# Mutations in a nanobody designed against a Paenibacillus illinoisensis Ig domain protein

The target is an Ig domain protein from Paenibacillus illinoisensis.

Target sequence, possibly a single domain: MVAFTLNNVGAAQAVVGGKYDASTKMFEFNMQQNGMFGVLGVNVAFKDLINVNWAVEGIEALAARGAIEGTGAGEFNPTSQVTRAEFLKTLMNSFDLLDETAKPSFSDVKEGTWYSTTIASAHKLGIVKGNADGSFGPNEPITREEMAVMIYRLAGNLNVTLPSEGEEVSAKFADLKNLSLESSAAIEAVRKGGLITGMPDGRFDPKGQTTRAQAVTVIYRLLTNLEK

Starting nanobody, numbered sequentially rather than by an antibody scheme: QVQLQESGGGLVQAGGSLRLSCAASGNVDSILMTGWYRQAPGKEREFVAGIRGRSTVYADSVKGRFTISRDNAKNTVYLQMNSLKPEDTAVYYCAALDRDTYYDYWGQGTQVTVSS

Structure prediction before any mutation:
């Protein structure tokens, strides 16, 4: 079940957050704007989720909100690597942070592409900064460090509380040396609550890549933490 | 543009305490967050703690023993280090993140030595 509001042009937009209370049969959500609101039951199913049962709830919830889409033919491709633009779109849509007035400022982000508004909105909000050469790299696989930094910036800039439960067993990761201050802080912040966990071999693997199922699960955990 | 000066290091017995200070000067309004790193002899530099607004984060090796705090009136960040161990021996560096460039400014470091 997903709450919706109408945007400035009359199209439905999913409301950030929300939960169903079966005992009262009521849907609760945080209002971010005045306007018309409705509740719509959305049924989203994908045929290729059998080996990612741990991610099904998050995939279906975020797909129903329009935060992420399947790849066609009833498939999600849960084990495919996620790009920087795909992760950012899922994150920004999950928090309803798109600003249609935002203008792209990166050399490799053209107006009219599916990710241009997402990247421009995120840049305006300070969630992304781009590369030193003026590029963003929208089609590059996202790294675990980059996910941590985007989440950390979102939390700090928009006062979103990060989960603190589910902390891993004590792990001094050997591979966090010589990271920037922001990357170091971001990794510690997201690891403590189990949003992005360490590897079995005791590393964080900051340059490691993430599947679509893993990325959705991270964002879903963050959203469900807000509903407390 | 931003200068950072650490102080408060020294020699202390295991189990003891020290408070490090990181005083910022210059364009201090550009600082988004401040943190502490340390580097033991022959080792790579490692993150210790960071503060951004009221939010703090700590490396697991110091959590519960070290506290980072900020005095905005003095443009100074502190690292209170309690229950010190010989493995805490290192040069401690202050770093500050510029909000506009995302460049990290660094202090020159202060030596902390914990005797067994």
């Amino acid at each position: 079940m997903v709450a919706f509001t109408l945007n400035n042009v009359g199209a439905a937009q999913a409301v950030v957050g929300g939960k169903y209370d079966a005992s009262t049969k009521m849907f609760e959500f945080n209002m971010q704007q005045n306007g018309m609101f409705g509740v719509l039951g959305v049924n989203v199913a994908f045929k290729d989720l059998i080996n990612v049962n741990w991610a099904v709830e998050g995939i279906e919830a975020l797909a129903a909100r329009g935060a992420i889409e399947g790849t066609g033919a009833g498939e999600f491709n849960p084990t495919s690597q996620v790009t920087r633009a795909e992760f950012l779109k899922t994150l920004m849509n999950s928090f309803d942070l798109l600003d249609e007035t935002a203008k792209p400022s990166f050399s490799d982000v053209k107006e009219g592409t599916w990710y241009s508004t997402t990247i421009a909105s995120a840049h305006k909000l300070g969630i992304v900064k781009g590369n030193a050469d003026g590029s963003f790299g929208p089609n590059e696989p996202i790294t675990r460090e980059e996910m941590a930094v985007m989440i950390y910036r979102l939390a700090g800039n928009l006062n979103v509380t990060l989960p603190s439960e589910g902390e891993e067993v004590s792990a001094k990761f050997a591979d966090l040396k010589n990271l920037s201050l922001e990357s170091s802080a971001a990794i510690e912040a997201v690891r403590k609550g189990g949003l992005i966990t360490g590897m079995p071999d005791g590393r964080f693997d900051p340059k490691g890549q993430t599947t679509r199922a893993q990325a959705v699960t991270v964002i879903y955990r963050l959203l469900t933490n807000l509903e407390k | 543009q931003v200068q950072l000066q650490e102080s408060g290091g020294g020699l202390v017995q295991a189990g003891g305490s020290l408070r490090l200070s990181c005083a910022a000067s210059g364009n201090v309004d550009s600082i988004l967050m401040t943190g502490w790193y340390r580097q033991a002899p022959g080792k790579e530099r490692e993150f210790v703690a960071g503060i951004r607004g009221r939010s703090t984060v700590y490396a697991d090796s110091v959590k519960g023993r070290f506290t980072i705090s900020r005095d905005n009136a003095k443009n100074t960040v502190y690292l209170q280090m309690n229950s010190l161990k010989p493995e805490d021996t290192a040069v401690y560096y202050c770093a500050a993140l510029d909000r506009d460039t995302y460049y990290d400014y660094w202090g020159q470091g202060t030596q902390v030595t914990v005797s067994s």

All structures and binding effects described here are predicted by computation, and none is measured.

## 1. p.Asp104Glu

The CDR3 mutation p.Asp104Glu makes the nanobody far less likely to bind, by the model. Binder Asp104 hydrogen-bonds to the backbone of target Leu181, whereas the glutamate variant cannot be placed reliably on the target. Glutamate keeps the charge and adds only a methylene group, and the contacts do not explain so large an effect. The starting design remains the parent sequence.

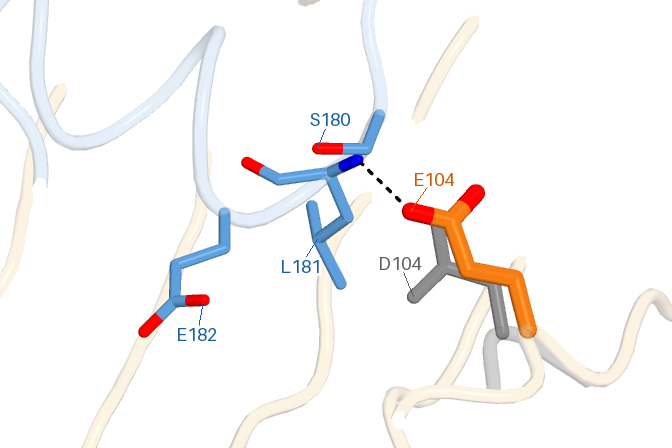
Binder p.Asp104Glu, with the old side chain in gray, the new one in orange, and target Ser180, Leu181 and Glu182 in blue. In every panel, a dashed line is a polar contact in that particular model; a bond that most other predictions lack is treated as absent in the text.

## 2. p.Tyr58Val

With p.Tyr58Val in CDR2, the candidate outperforms the parent sequence in silico. Tyrosine and valine both only graze target Glu188, so the benefit is probably indirect. In the binder framework, Glu44 gains a hydrogen bond to target Asn178, while Asp60 settles against target Arg191 and loses its close approach to target Glu188. Relief of that repulsion between carboxylates may contribute. Val58 is carried forward.

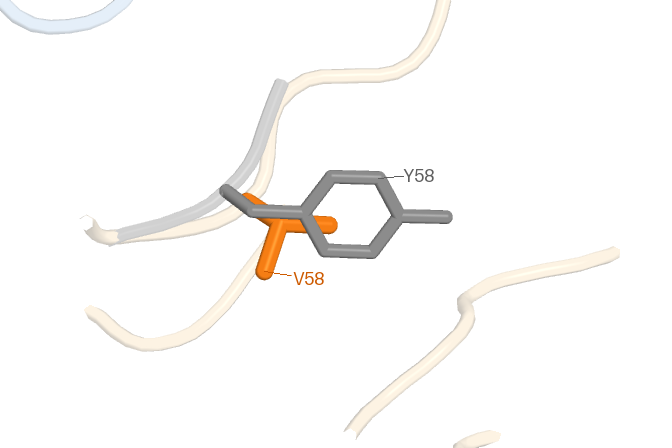
Binder p.Tyr58Val, with no target residue near enough to be drawn.

## 3. p.Val57Phe

The candidate carrying p.Val57Phe in CDR2 underperforms severely in silico. In the parent sequence, Val57 rests against the helical target residues Ala185, Glu188 and Ala189. With phenylalanine, no dependable complex is predicted. Alanines let a partner come close to a helix, and a space that suits valine may be too shallow for an aromatic ring. Val57 stays.

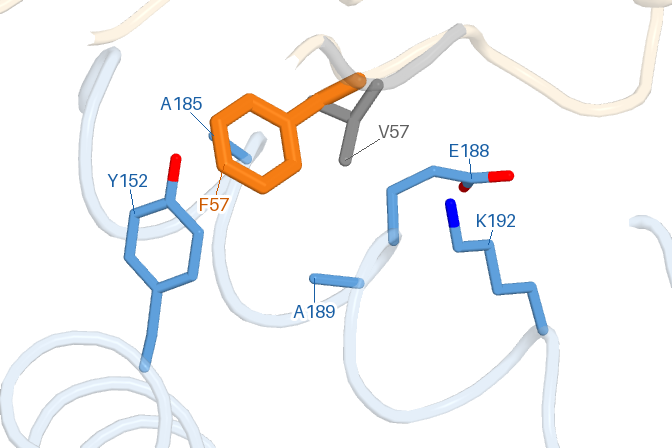
Binder p.Val57Phe overlaid on the parent pose, with target Tyr152, Ala185, Glu188, Ala189 and Lys192.

## 4. p.Arg99Tyr

After p.Arg99Tyr in CDR3, the nanobody is about as likely to bind as the parent sequence, by the model. Arg99 has no persistent partner on the target, and tyrosine only brushes target Lys129. Binder Met33 gains contact with target Tyr152, but binder Asp60 loses its packing against target Arg191, as does binder Tyr102 against target Arg153 and Glu182. These shifts may offset one another, and the mutation is not adopted.

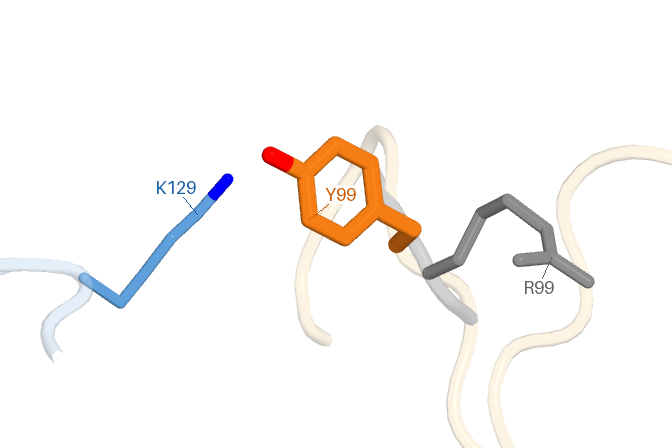
Binder p.Arg99Tyr beside target Lys129.

## 5. p.Arg52Gln, p.Leu97Ile and p.Tyr102Trp

Combining p.Arg52Gln in CDR2 with p.Leu97Ile and p.Tyr102Trp in CDR3 gives a candidate that greatly underperforms in silico. In the parent sequence, Arg52 lies against target Tyr152 and hydrogen-bonds to target Asn157. Binder Leu97 meets target Glu182, and binder Tyr102 spans target Lys129, Arg153 and Glu182.

The variant has no well-defined binding geometry. Loss of arginine's reach, the altered branching of isoleucine or the bulk of tryptophan could each be responsible, and their effects cannot be separated. None is kept.

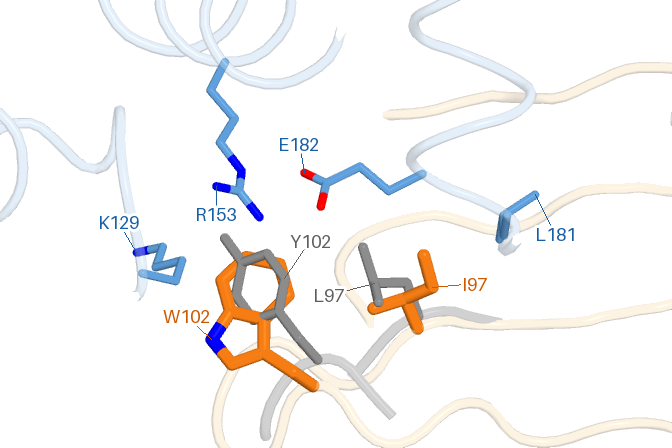
Binder p.Tyr102Trp and p.Leu97Ile overlaid on the parent pose, with target Lys129, Arg153, Leu181 and Glu182.

## 6. p.Asp104Glu

On the parent sequence containing Val58, p.Asp104Glu leaves performance in silico essentially unchanged. Glutamate preserves the hydrogen bond to the backbone of target Leu181 and adds packing against target Ser180 and Leu181. Meanwhile, binder Tyr37 loses its hydrogen bond to target Ser184, which may cancel the gain. Asp104 is retained. The contrast with candidate 1 suggests that this mutation's effect depends on the surrounding sequence.

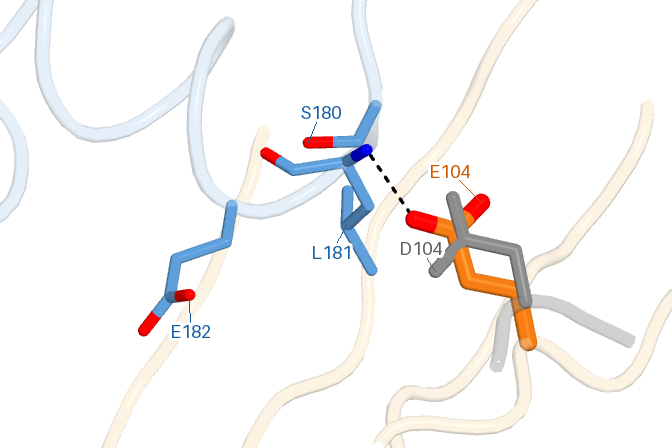
Binder p.Asp104Glu with target Ser180, Leu181 and Glu182.

## 7. p.Met33Val, p.Gly35Gln and p.Ala96Phe

By the model, a candidate with p.Met33Val and p.Gly35Gln in CDR1 and p.Ala96Phe in CDR3 is much less likely to bind. In the parent sequence, Met33 sits against target Leu181 and Glu182, while Gly35 and Ala96 lie just within reach of that leucine. The variant yields no credible arrangement on the target. Enlarging the two small residues may crowd target Leu181, and valine may be too short to replace methionine, but no single cause is isolated. The parent sequence stands.

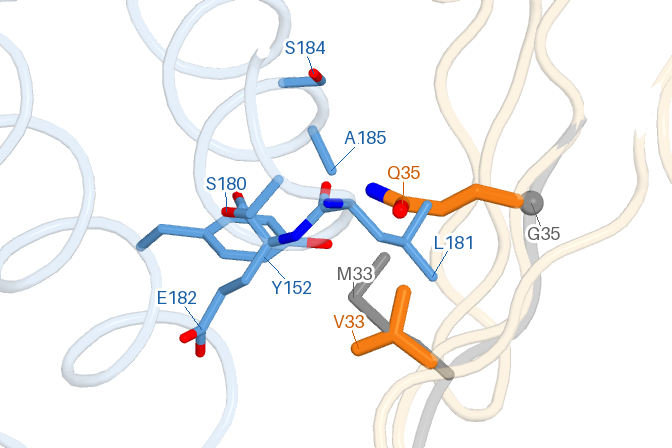
Binder p.Met33Val and p.Gly35Gln overlaid on the parent pose, with target residues including Tyr152, Leu181, Glu182 and Ala185.

## 8. p.Gly35Ile, p.Val58Lys and p.Tyr102Glu

This candidate carries p.Gly35Ile, p.Val58Lys and p.Tyr102Glu, one in each CDR, and underperforms by a wide margin in silico. Binder Gly35 and Val58 make only glancing contact with target Leu181 and Glu188, respectively, whereas Tyr102 lies against target Lys129, Arg153 and Glu182. The new contacts are too uncertain to assign. Glutamate might complement the target's basic residues, but it removes an aromatic surface and could repel target Glu182. Added bulk at binder position 35 is another possible cause. All three mutations are discarded.

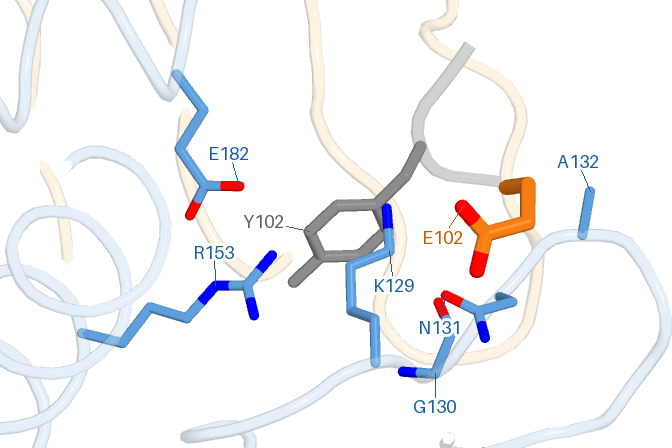
Binder p.Tyr102Glu with target residues including Lys129, Arg153 and Glu182.

## 9. p.Thr34Gly, p.Gly35Ala and p.Tyr102Ile

Together, p.Thr34Gly and p.Gly35Ala in CDR1 and p.Tyr102Ile in CDR3 make binding far less likely, by the model. Binder Thr34 and Gly35 only skim target Leu181, and no reliable complex emerges for the variant. Moving the glycine could alter the local backbone, while isoleucine may not cover target Lys129, Arg153 and Glu182 as the tyrosine ring does. Candidates 7 to 9 all replace Gly35, which hints that it matters without establishing it. The parent sequence is unchanged.

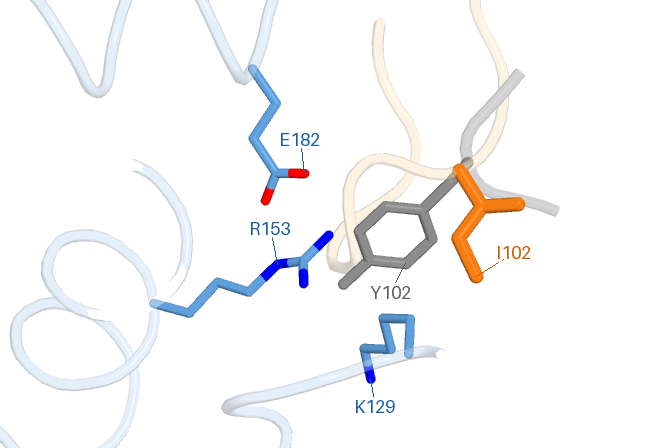
Binder p.Tyr102Ile overlaid on the parent pose, with target Lys129, Arg153 and Glu182.

## 10. p.Val58His

The CDR2 mutation p.Val58His performs on a par with the parent sequence in silico. Like valine and tyrosine, histidine scarcely reaches target Glu188. Elsewhere, binder Tyr102 loses its packing against target Arg153, at no evident cost. Direct contacts do not explain the preferences at position 58, and valine is kept.

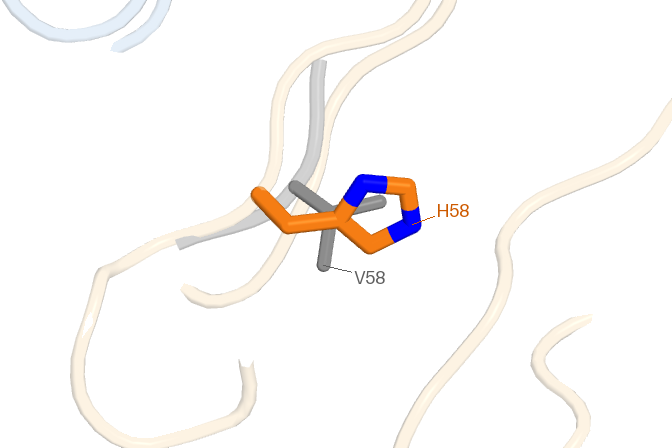
Binder p.Val58His, with no target residue within drawing distance.

## 11. p.Met33Leu, p.Thr34Ser and p.Arg99Tyr

With p.Met33Leu and p.Thr34Ser in CDR1 and p.Arg99Tyr in CDR3, the nanobody is more likely to bind, by the model. Leu33 keeps methionine's contacts with target Leu181 and Glu182 and also engages target Tyr152 and Ala185. Ser34, like threonine, only grazes target Leu181, and Tyr99 lightly touches target Lys129. Binder Arg52 gains packing against target Gly156, and the backbone of binder Thr56 hydrogen-bonds to target Lys192. Binder Asp104, however, loses its hydrogen bond to the target backbone.

A better fit of branched, nonpolar leucine to this largely hydrophobic patch is a plausible explanation. Tyr99 alone is neutral in candidate 4, but Leu33 and Ser34 are not separated, so the credit belongs to the combination. All three enter the parent sequence.

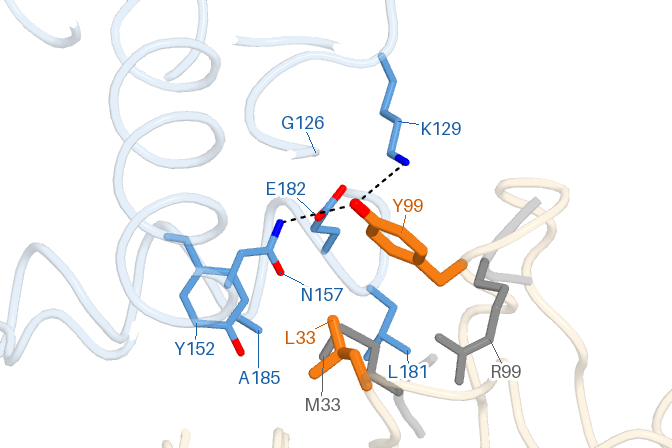
Binder p.Met33Leu and p.Arg99Tyr with target residues including Lys129, Tyr152, Leu181, Glu182 and Ala185.

## 12. p.Asp104Glu

Applied to the updated parent sequence, p.Asp104Glu gives a candidate that outperforms it in silico. Here Asp104 makes only marginal contact with target Ser180 and Leu181. Glutamate restores the hydrogen bond to the Leu181 backbone and also packs against that residue. Its extra length may help because aspartate no longer forms the bond, whereas the parents of candidates 1 and 6 already have it. Glu104 is carried forward.

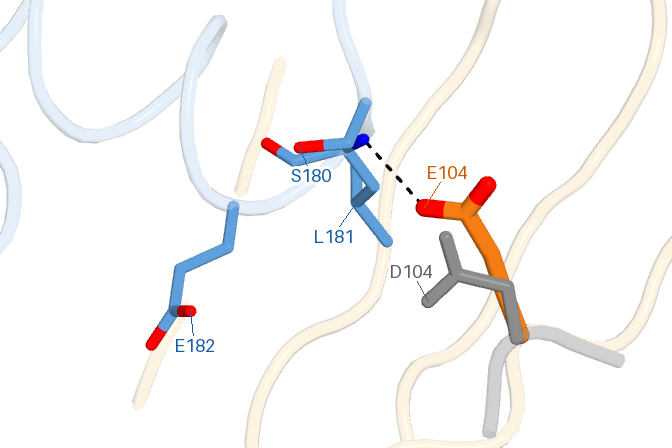
Binder p.Asp104Glu next to target Ser180, Leu181 and Glu182.

## 13. p.Tyr99Trp

The candidate with p.Tyr99Trp in CDR3 underperforms in silico. In the current parent sequence, Tyr99 hydrogen-bonds to target Glu182. Trp99 instead bonds through its own backbone to target Lys129, and binder Leu33 loses its packing against target Tyr152. Tryptophan lacks the hydroxyl that suits tyrosine to a carboxylate partner, and the new bond apparently does not make up for the losses. Tyr99 stays.

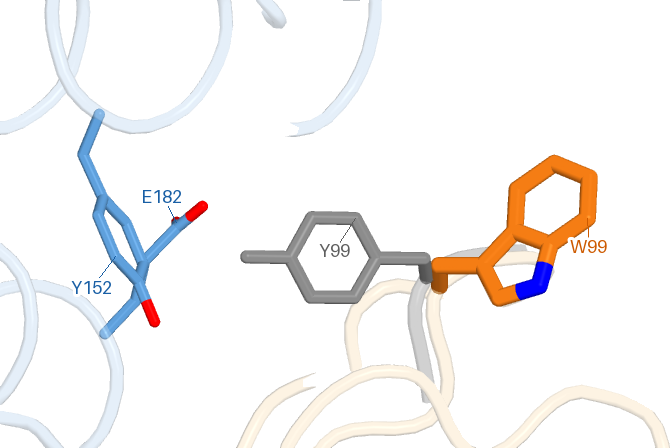
Binder p.Tyr99Trp with target Tyr152 and Glu182.

## 14. p.Leu33Asn

By the model, p.Leu33Asn in CDR1 leaves the nanobody far less likely to bind. Leucine nestles among target Tyr152, Leu181, Glu182 and Ala185, whereas the asparagine variant finds no convincing placement. The two side chains are similar in shape, which points to polarity: burying an amide on a mostly nonpolar surface sacrifices its hydrogen bonds to water. Leu33 is retained.

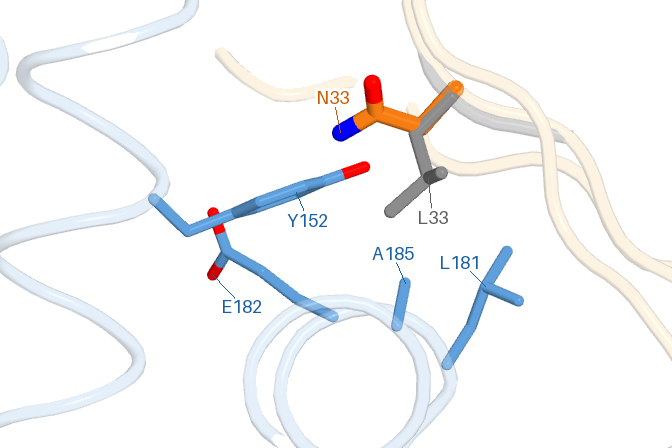
Binder p.Leu33Asn overlaid on the parent pose, with target Tyr152, Leu181, Glu182 and Ala185.

## 15. p.Leu97Tyr

With p.Leu97Tyr in CDR3, the candidate underperforms drastically in silico. Binder Leu97 rests against target Glu182, and no trustworthy contacts can be assigned to tyrosine. The longer, rigid ring may not fit. Strict shape requirements would also be consistent with isoleucine in candidate 5, although other mutations accompany it there. Leu97 remains.

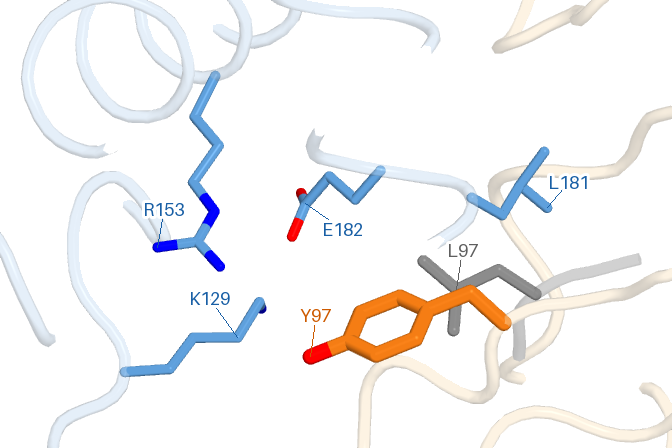
Binder p.Leu97Tyr with target Lys129, Arg153, Leu181 and Glu182.

## Final design and target preferences

Candidate 12 is the best overall and far outperforms the starting design in silico, with a confidently predicted interface. It carries p.Met33Leu, p.Thr34Ser, p.Tyr58Val, p.Arg99Tyr and p.Asp104Glu.

Final sequence: QVQLQESGGGLVQAGGSLRLSCAASGNVDSILLSGWYRQAPGKEREFVAGIRGRSTVVADSVKGRFTISRDNAKNTVYLQMNSLKPEDTAVYYCAALDYDTYYEYWGQGTQVTVSS

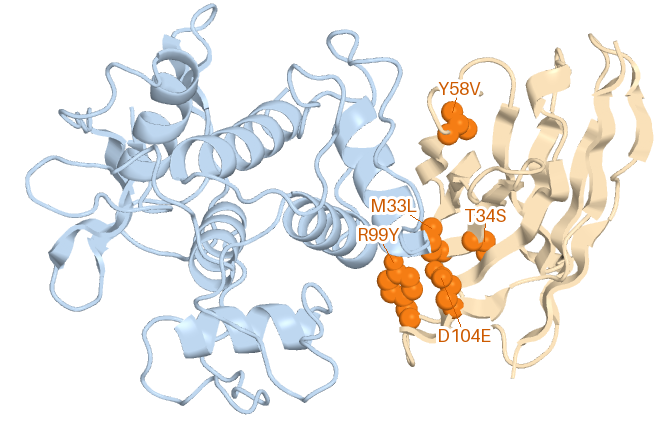
The final complex, with the target in pale blue, the binder in pale orange and the side chains that differ from the start as orange spheres.

The predictions favor a binder that covers the target's helical surface from Leu181 to Ala189 with closely fitting nonpolar side chains: aliphatic Leu33, Val57 and Leu97, together with aromatic framework Phe47. Hydrogen bonds surround this core. Binder Tyr37 engages the target backbone from Leu179 to Leu181 as well as Ser184, Glu104 reaches the backbone of target Leu181, and Tyr99 pairs with target Glu182. Binder Arg52 bonds to target Asn157, Asp60 forms a salt bridge with target Arg191 despite again lying near target Glu188, and Tyr102 rests on target Lys129. The roles of binder positions 37, 47, 52, 60 and 102 are inferred from contacts, since none is mutated alone.

The predictions disfavor aromatic bulk at binder positions 57 and 97, a polar amide at 33 and tryptophan at 99. More tentatively, they argue against replacing Gly35 or Tyr102. They prefer valine or histidine to tyrosine at the peripheral position 58, and favor glutamate at 104 only in the background where aspartate has lost its hydrogen bond to the target.